# Nanobody substitutions against an archaeal MJ1316 domain protein

The target is the MJ1316 RNA cyclic group end recognition domain-containing protein from unclassified Candidatus Bathyarchaeota.

Target sequence: MQTIDEYFKKIQEIIANSRIVASTKIEYTKVLEHEGYMQGTLTLIDGSELRILEYTSISRGKPTVLRYRFQWQTAEELIARWNNAPHHPEVESFPHHKHVKGEDKPKPSRVTSLISVLKEIEAEILSKG

Starting nanobody, numbered sequentially along the chain: QVQLVESGGGLVQAGGSLRLSCTASGYTSSFVRMAWYRQAPGKERELVAAILGDGPIYYADSVKGRFTISRDNTKNTVSLQMDSLKPEDTAVYYCNAIDLGDNSFDAENFWGQGTQVTVSS

Every structure and outcome here is a prediction, and nothing comes from binding measurements.

## 1. L52Y/F105V

L52Y/F105V is predicted to weaken binding greatly relative to the starting design. Originally, binder L52 in CDR2 rests against target E35 and L66, while binder F105 in CDR3 meets target R51, I52, R69, F70 and Q71. The variant cannot be placed reliably on the target, and the two effects cannot be separated. The starting design remains the current lead.

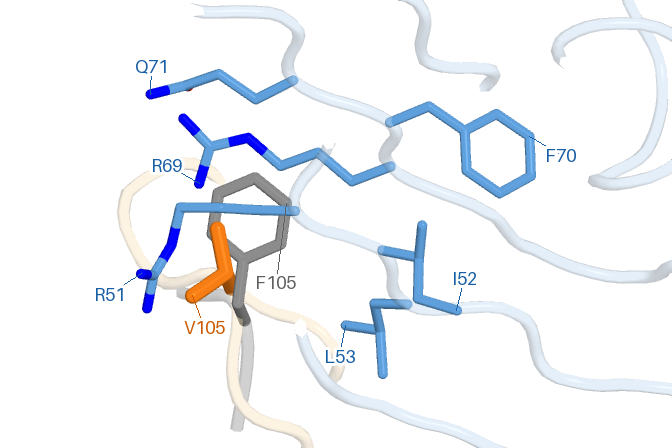
F105V among target R51, I52, L53, R69, F70 and Q71, with the old side chain gray, the new one orange and target residues blue. The close-ups each come from a single predicted structure, whose polar contacts are dashed; the text goes by what most predictions agree on, which may be fewer bonds.

## 2. L100G/F105Y

With L100G/F105Y, both in CDR3, predicted affinity decreases sharply. Binder L100 lies against target L53, Y55 and R67, and glycine removes that side chain, while tyrosine adds a hydroxyl to the closely surrounded binder F105 ring. Either could be costly, but no dependable binding geometry emerges to show which. Neither is kept.

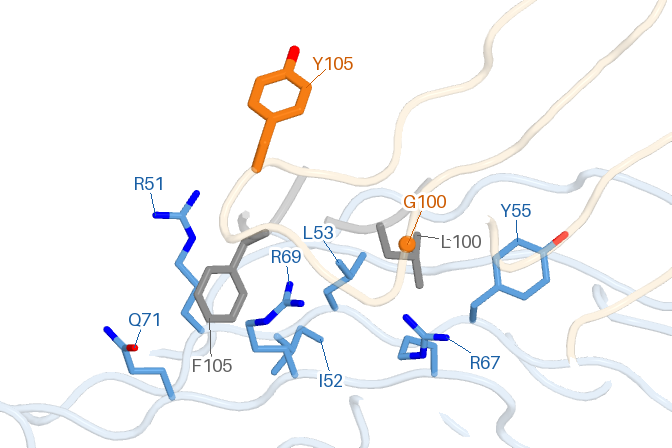
L100G/F105Y laid onto the earlier design's pose, with target R51, I52, L53, Y55, R67, R69 and Q71.

## 3. A107P

A107P in CDR3 is predicted to improve binding. Proline keeps alanine's contact with target Y37 and also reaches L53, and binder F105 gains a backbone hydrogen bond to target Q39. The ring plausibly adds nonpolar surface while stiffening the loop in a suitable shape. This variant becomes the current lead.

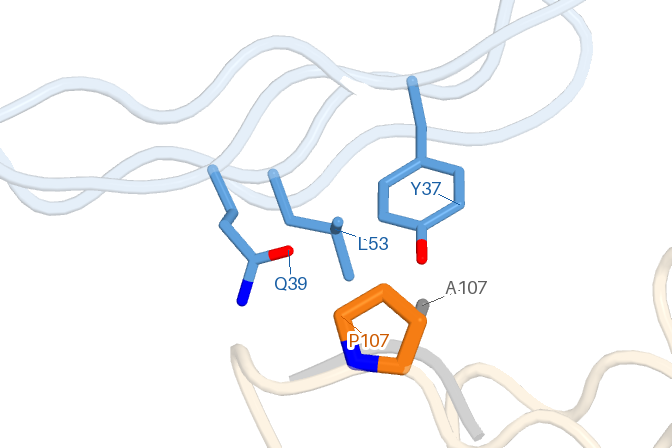
A107P beside target Y37, Q39 and L53.

## 4. L52F/Y58F

The CDR2 pair L52F/Y58F is predicted to impair binding. Binder F52 retains target L66 but loses E35, and binder position 58 loses its faint contact with target S57. Binder V32 and L100 also leave target Y55, and the backbone hydrogen bond from binder L100 to target R69 disappears, suggesting a broader shift in fit. The pair is dropped.

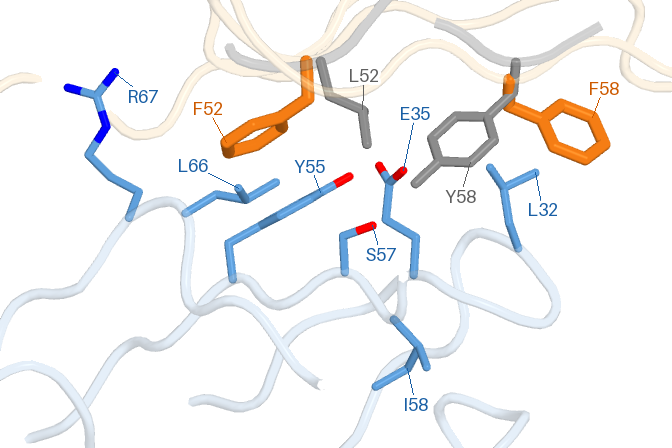
L52F/Y58F with target L32, E35, Y55, S57, I58, L66 and R67.

## 5. L100Y

L100Y brings a large decrease in predicted affinity. Tyrosine still meets target L53, Y55 and R67, but binder positions 100 and 101 lose their backbone hydrogen bonds to target R69. Binder V32 separates from target R67, and binder I98 from target V31. The larger ring may prop the loop away from the surface. Leucine stays.

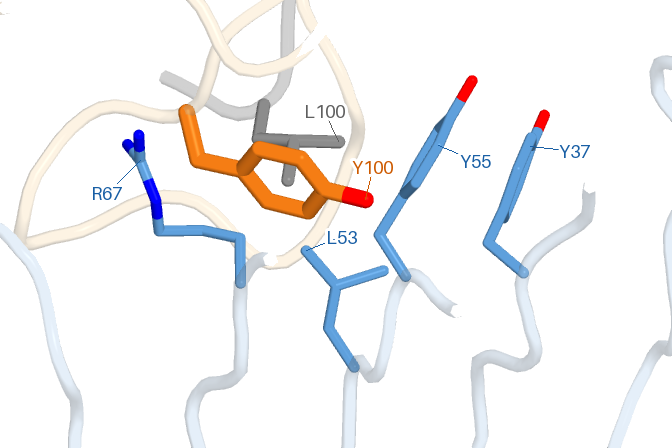
L100Y near target Y37, L53, Y55 and R67.

## 6. F105V

On its own, F105V is predicted to impair binding severely. The phenylalanine contacts target R51, I52, R69 and Q71, whereas the valine variant finds no convincing placement. Valine is probably too short to cover the isoleucine and the aliphatic stretches of those long polar side chains. This substitution could be enough to account for variant 1, and it is discarded.

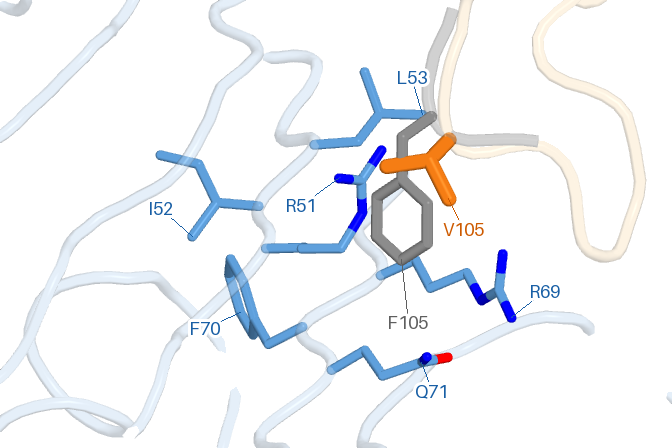
F105V with target R51, I52, L53, R69, F70 and Q71.

## 7. L52N/P56V

L52N/P56V in CDR2 is predicted to strengthen binding. Asparagine keeps the contact with target L66 and hydrogen bonds to E35 and S57, which a leucine side chain cannot do. Valine grazes target S59, where proline had no lasting contact.

Binder D54 settles against target L66 and binder D102 against target H87. Binder R33 loses its salt bridge to target E35, and binder L100 its backbone hydrogen bond to target R69. Better polar matching is a plausible benefit, though either substitution may contribute. Both enter the current lead.

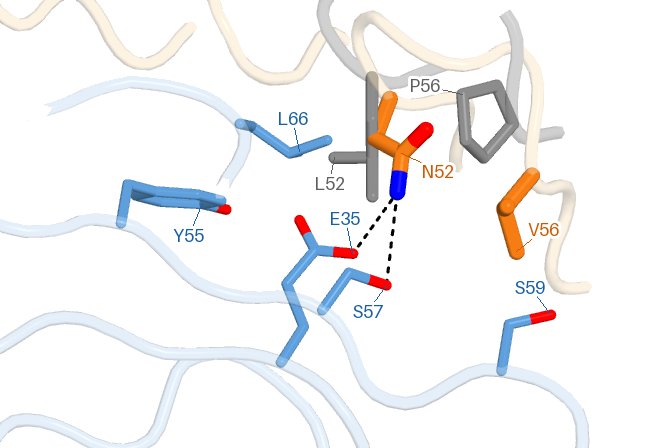
L52N/P56V alongside target E35, Y55, S57, S59 and L66.

## 8. S30D

S30D in CDR1 leaves predicted affinity about the same. Aspartate turns a marginal contact with target R67 into a salt bridge, and binder L100 regains its backbone hydrogen bond to target R69. The cost of stripping water from the charges may offset these gains. Serine is retained.

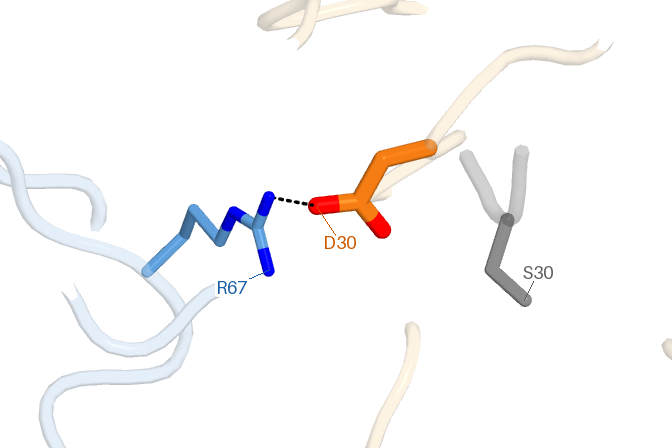
S30D next to target R67.

## 9. R33K/V56S

Predicted affinity decreases with R33K/V56S. In CDR1, lysine contacts target V31 as arginine did. Serine gives up valine's light touch on target S59, and binder N52 loses its hydrogen bond to target S57. The losses lie in CDR2, but the lysine cannot be excluded as a cause. The current lead stands.

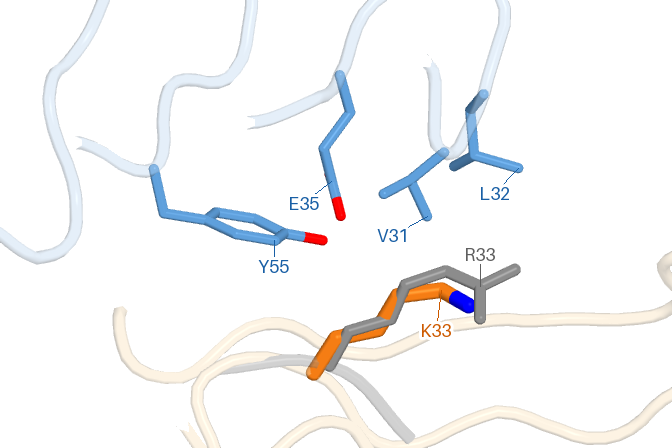
R33K with target V31, L32, E35 and Y55.

## 10. V56T

V56T is predicted to weaken binding. Threonine resembles valine in shape but replaces a methyl with a hydroxyl, and the faint contact with target S59 lapses. Binder R33 recovers its salt bridge to target E35 and binder Y58 reaches target H34, so the contacts explain the decrease poorly. Binder position 56 may prefer a nonpolar side chain, and valine stays.

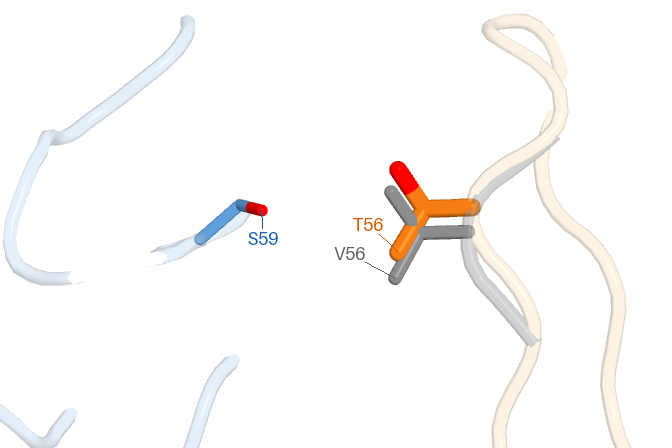
V56T beside target S59.

## 11. V56L

Predicted binding is essentially unchanged by V56L. Leucine brushes target S57 and I58 as well as S59, while binder N52 loses its hydrogen bond to target S57. Together with the serine and threonine variants, this suggests that nonpolar character matters more here than exact size. The substitution is not adopted.

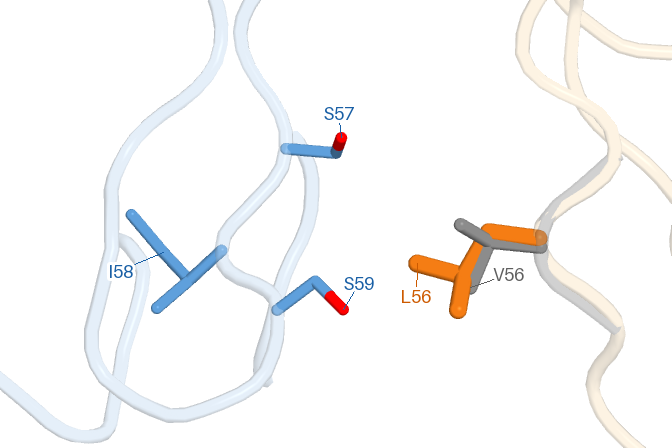
V56L near target S57, I58 and S59.

## 12. N52Y/S104Y

N52Y/S104Y is predicted to weaken binding drastically. In the current lead, binder N52 hydrogen bonds to target E35 and S57, and binder S104 in CDR3 makes a backbone hydrogen bond to target R69. The variant's placement is too uncertain to assign new contacts, and it is dropped. Variants 1 and 4 also put a ring at binder position 52, so crowding is possible, although none isolates it.

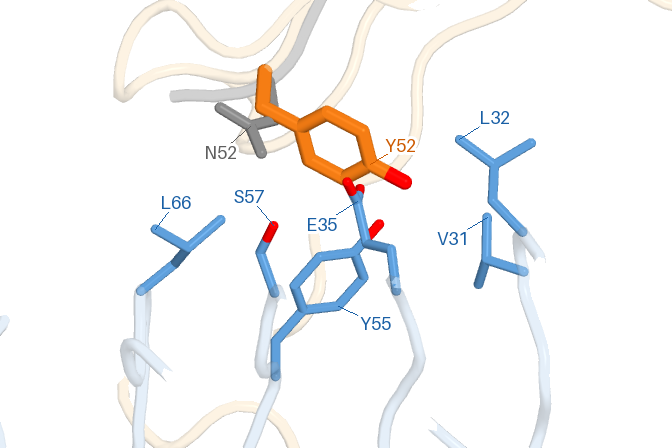
N52Y laid onto the earlier design's pose, with target V31, L32, E35, Y55, S57 and L66.

## 13. Y58R/I98L

Y58R/I98L makes little difference to predicted affinity. Binder position 58 trades target L32 for H34. In CDR3, binder position 98 trades target V31 for Y37 while keeping Y55. These may be exchanges of similar value, and neither is carried forward.

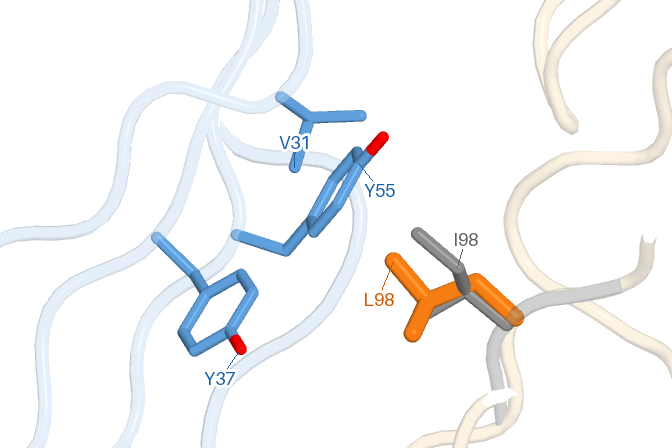
I98L among target V31, Y37 and Y55.

## 14. G101S

With G101S in CDR3, predicted affinity holds roughly steady. Glycine's backbone hydrogen bond to target R69 is lost, serine finds no consistent partner, and binder D102 no longer nestles against target H87. These contacts appear dispensable here. The current lead keeps glycine.

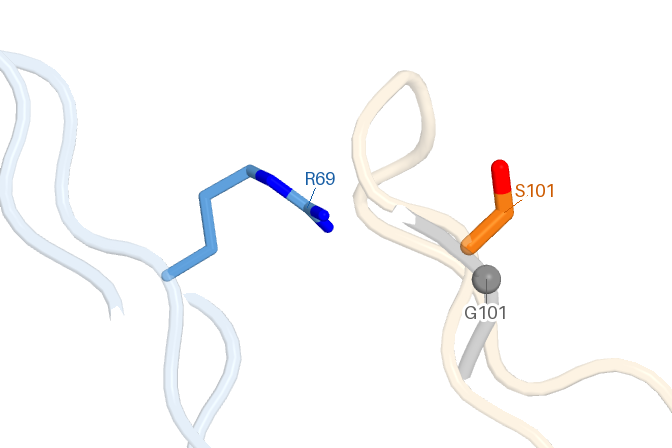
G101S beside target R69.

## 15. D102S

D102S in CDR3 is predicted to leave binding much as it is. Serine preserves the backbone hydrogen bond to target R69 but loses aspartate's hydrogen bond and close contact with H87, and binder I98 leaves target Y55. The target loop carrying H87 seems to contribute little. Aspartate stays.

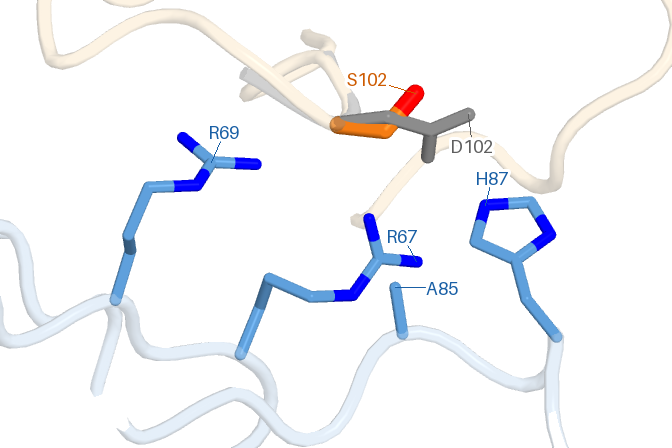
D102S with target R67, R69, A85 and H87.

## 16. R33H/L100I

For R33H/L100I, predicted affinity increases. Histidine keeps arginine's contact with target V31, adds L32 and hydrogen bonds to E35. Isoleucine holds target L53, Y55 and R67 and adds a backbone hydrogen bond to R67. Binder N52 draws closer to target E35 and binder F105 reaches target L53, while binder V32 leaves target R67.

A compact polar ring plausibly suits the mixed nonpolar and acidic patch, and isoleucine changes branching without adding bulk. Their separate contributions are unknown, and both join the current lead.

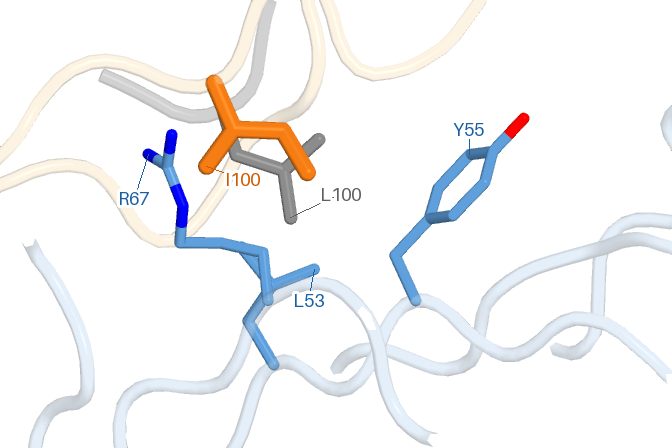
L100I against target L53, Y55 and R67.

## 17. D54G/I57T

The CDR2 pair D54G/I57T has no clear effect on predicted binding. Glycine keeps only a trace of aspartate's contact with target L66, and binder position 57 has no persistent target partner before or after. Both side chains appear peripheral, and the current lead is unchanged.

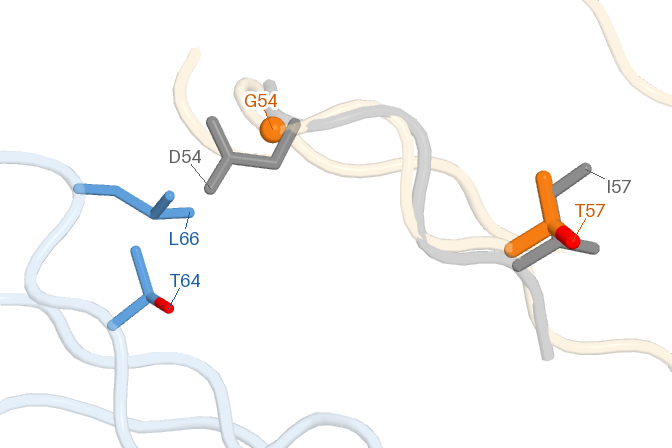
D54G/I57T with target T64 and L66.

## 18. D54G/D106E

Under D54G/D106E, predicted affinity stays about level. Glycine again loosens the contact with target L66, while glutamate in CDR3 preserves the hydrogen bond to target Q39 despite its extra length. Binder D102 gains a salt bridge to target R67 without evident net benefit. The pair is not kept.

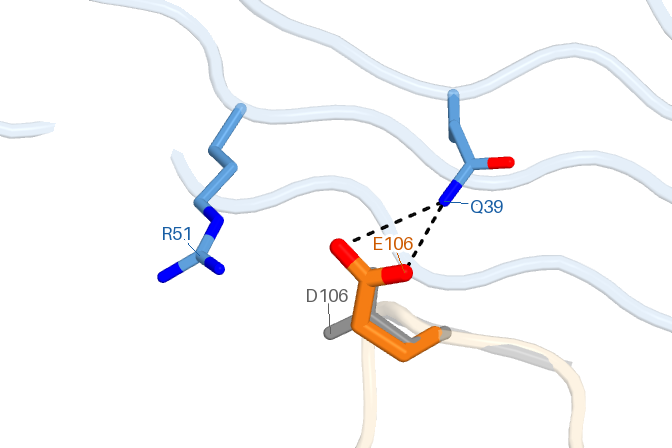
D106E near target Q39 and R51.

## The final design and what the target favors

Variant 16 is the best design overall. It carries R33H/L52N/P56V/L100I/A107P and is predicted to bind far more strongly than the start, with a confidently modelled interface.

Final sequence: QVQLVESGGGLVQAGGSLRLSCTASGYTSSFVHMAWYRQAPGKERELVAAINGDGVIYYADSVKGRFTISRDNTKNTVSLQMDSLKPEDTAVYYCNAIDIGDNSFDPENFWGQGTQVTVSS

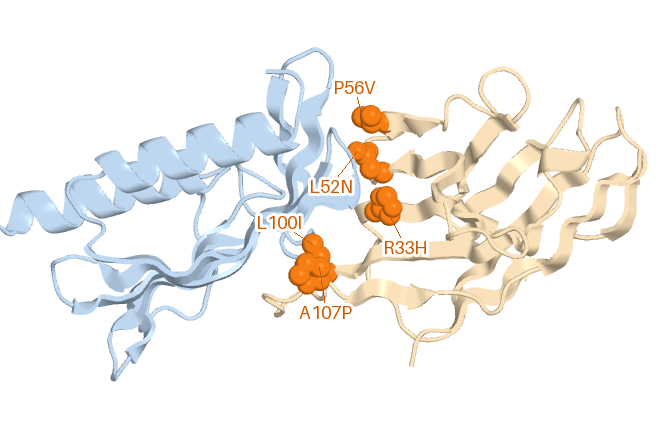
The whole final complex, with the target pale blue, the binder pale orange and side chains that differ from the start as orange spheres.

The predictions favor a CDR3 that lays well-fitted nonpolar side chains across the target's strands. Binder F105 supplies a large ring against target R51, I52, L53, R69 and Q71. Binder position 100 suits isoleucine or leucine against target L53, Y55 and R67. Binder P107 covers target Y37 and L53 and is the only improvement traced to a single substitution.

Around target E35, the predictions favor compact hydrogen-bonding residues, binder H33 and N52, although each arrives with another substitution. Binder position 56 does best with valine or leucine.

The clearest things to avoid in the binder are valine at 105, tyrosine at 100 and a small polar residue at 56. Aromatic residues at 52 and glycine at 100 are suspect from paired substitutions only. Variants that add a salt bridge to target R67 show no predicted gain, so fit along the strands appears to matter more than extra charge pairing.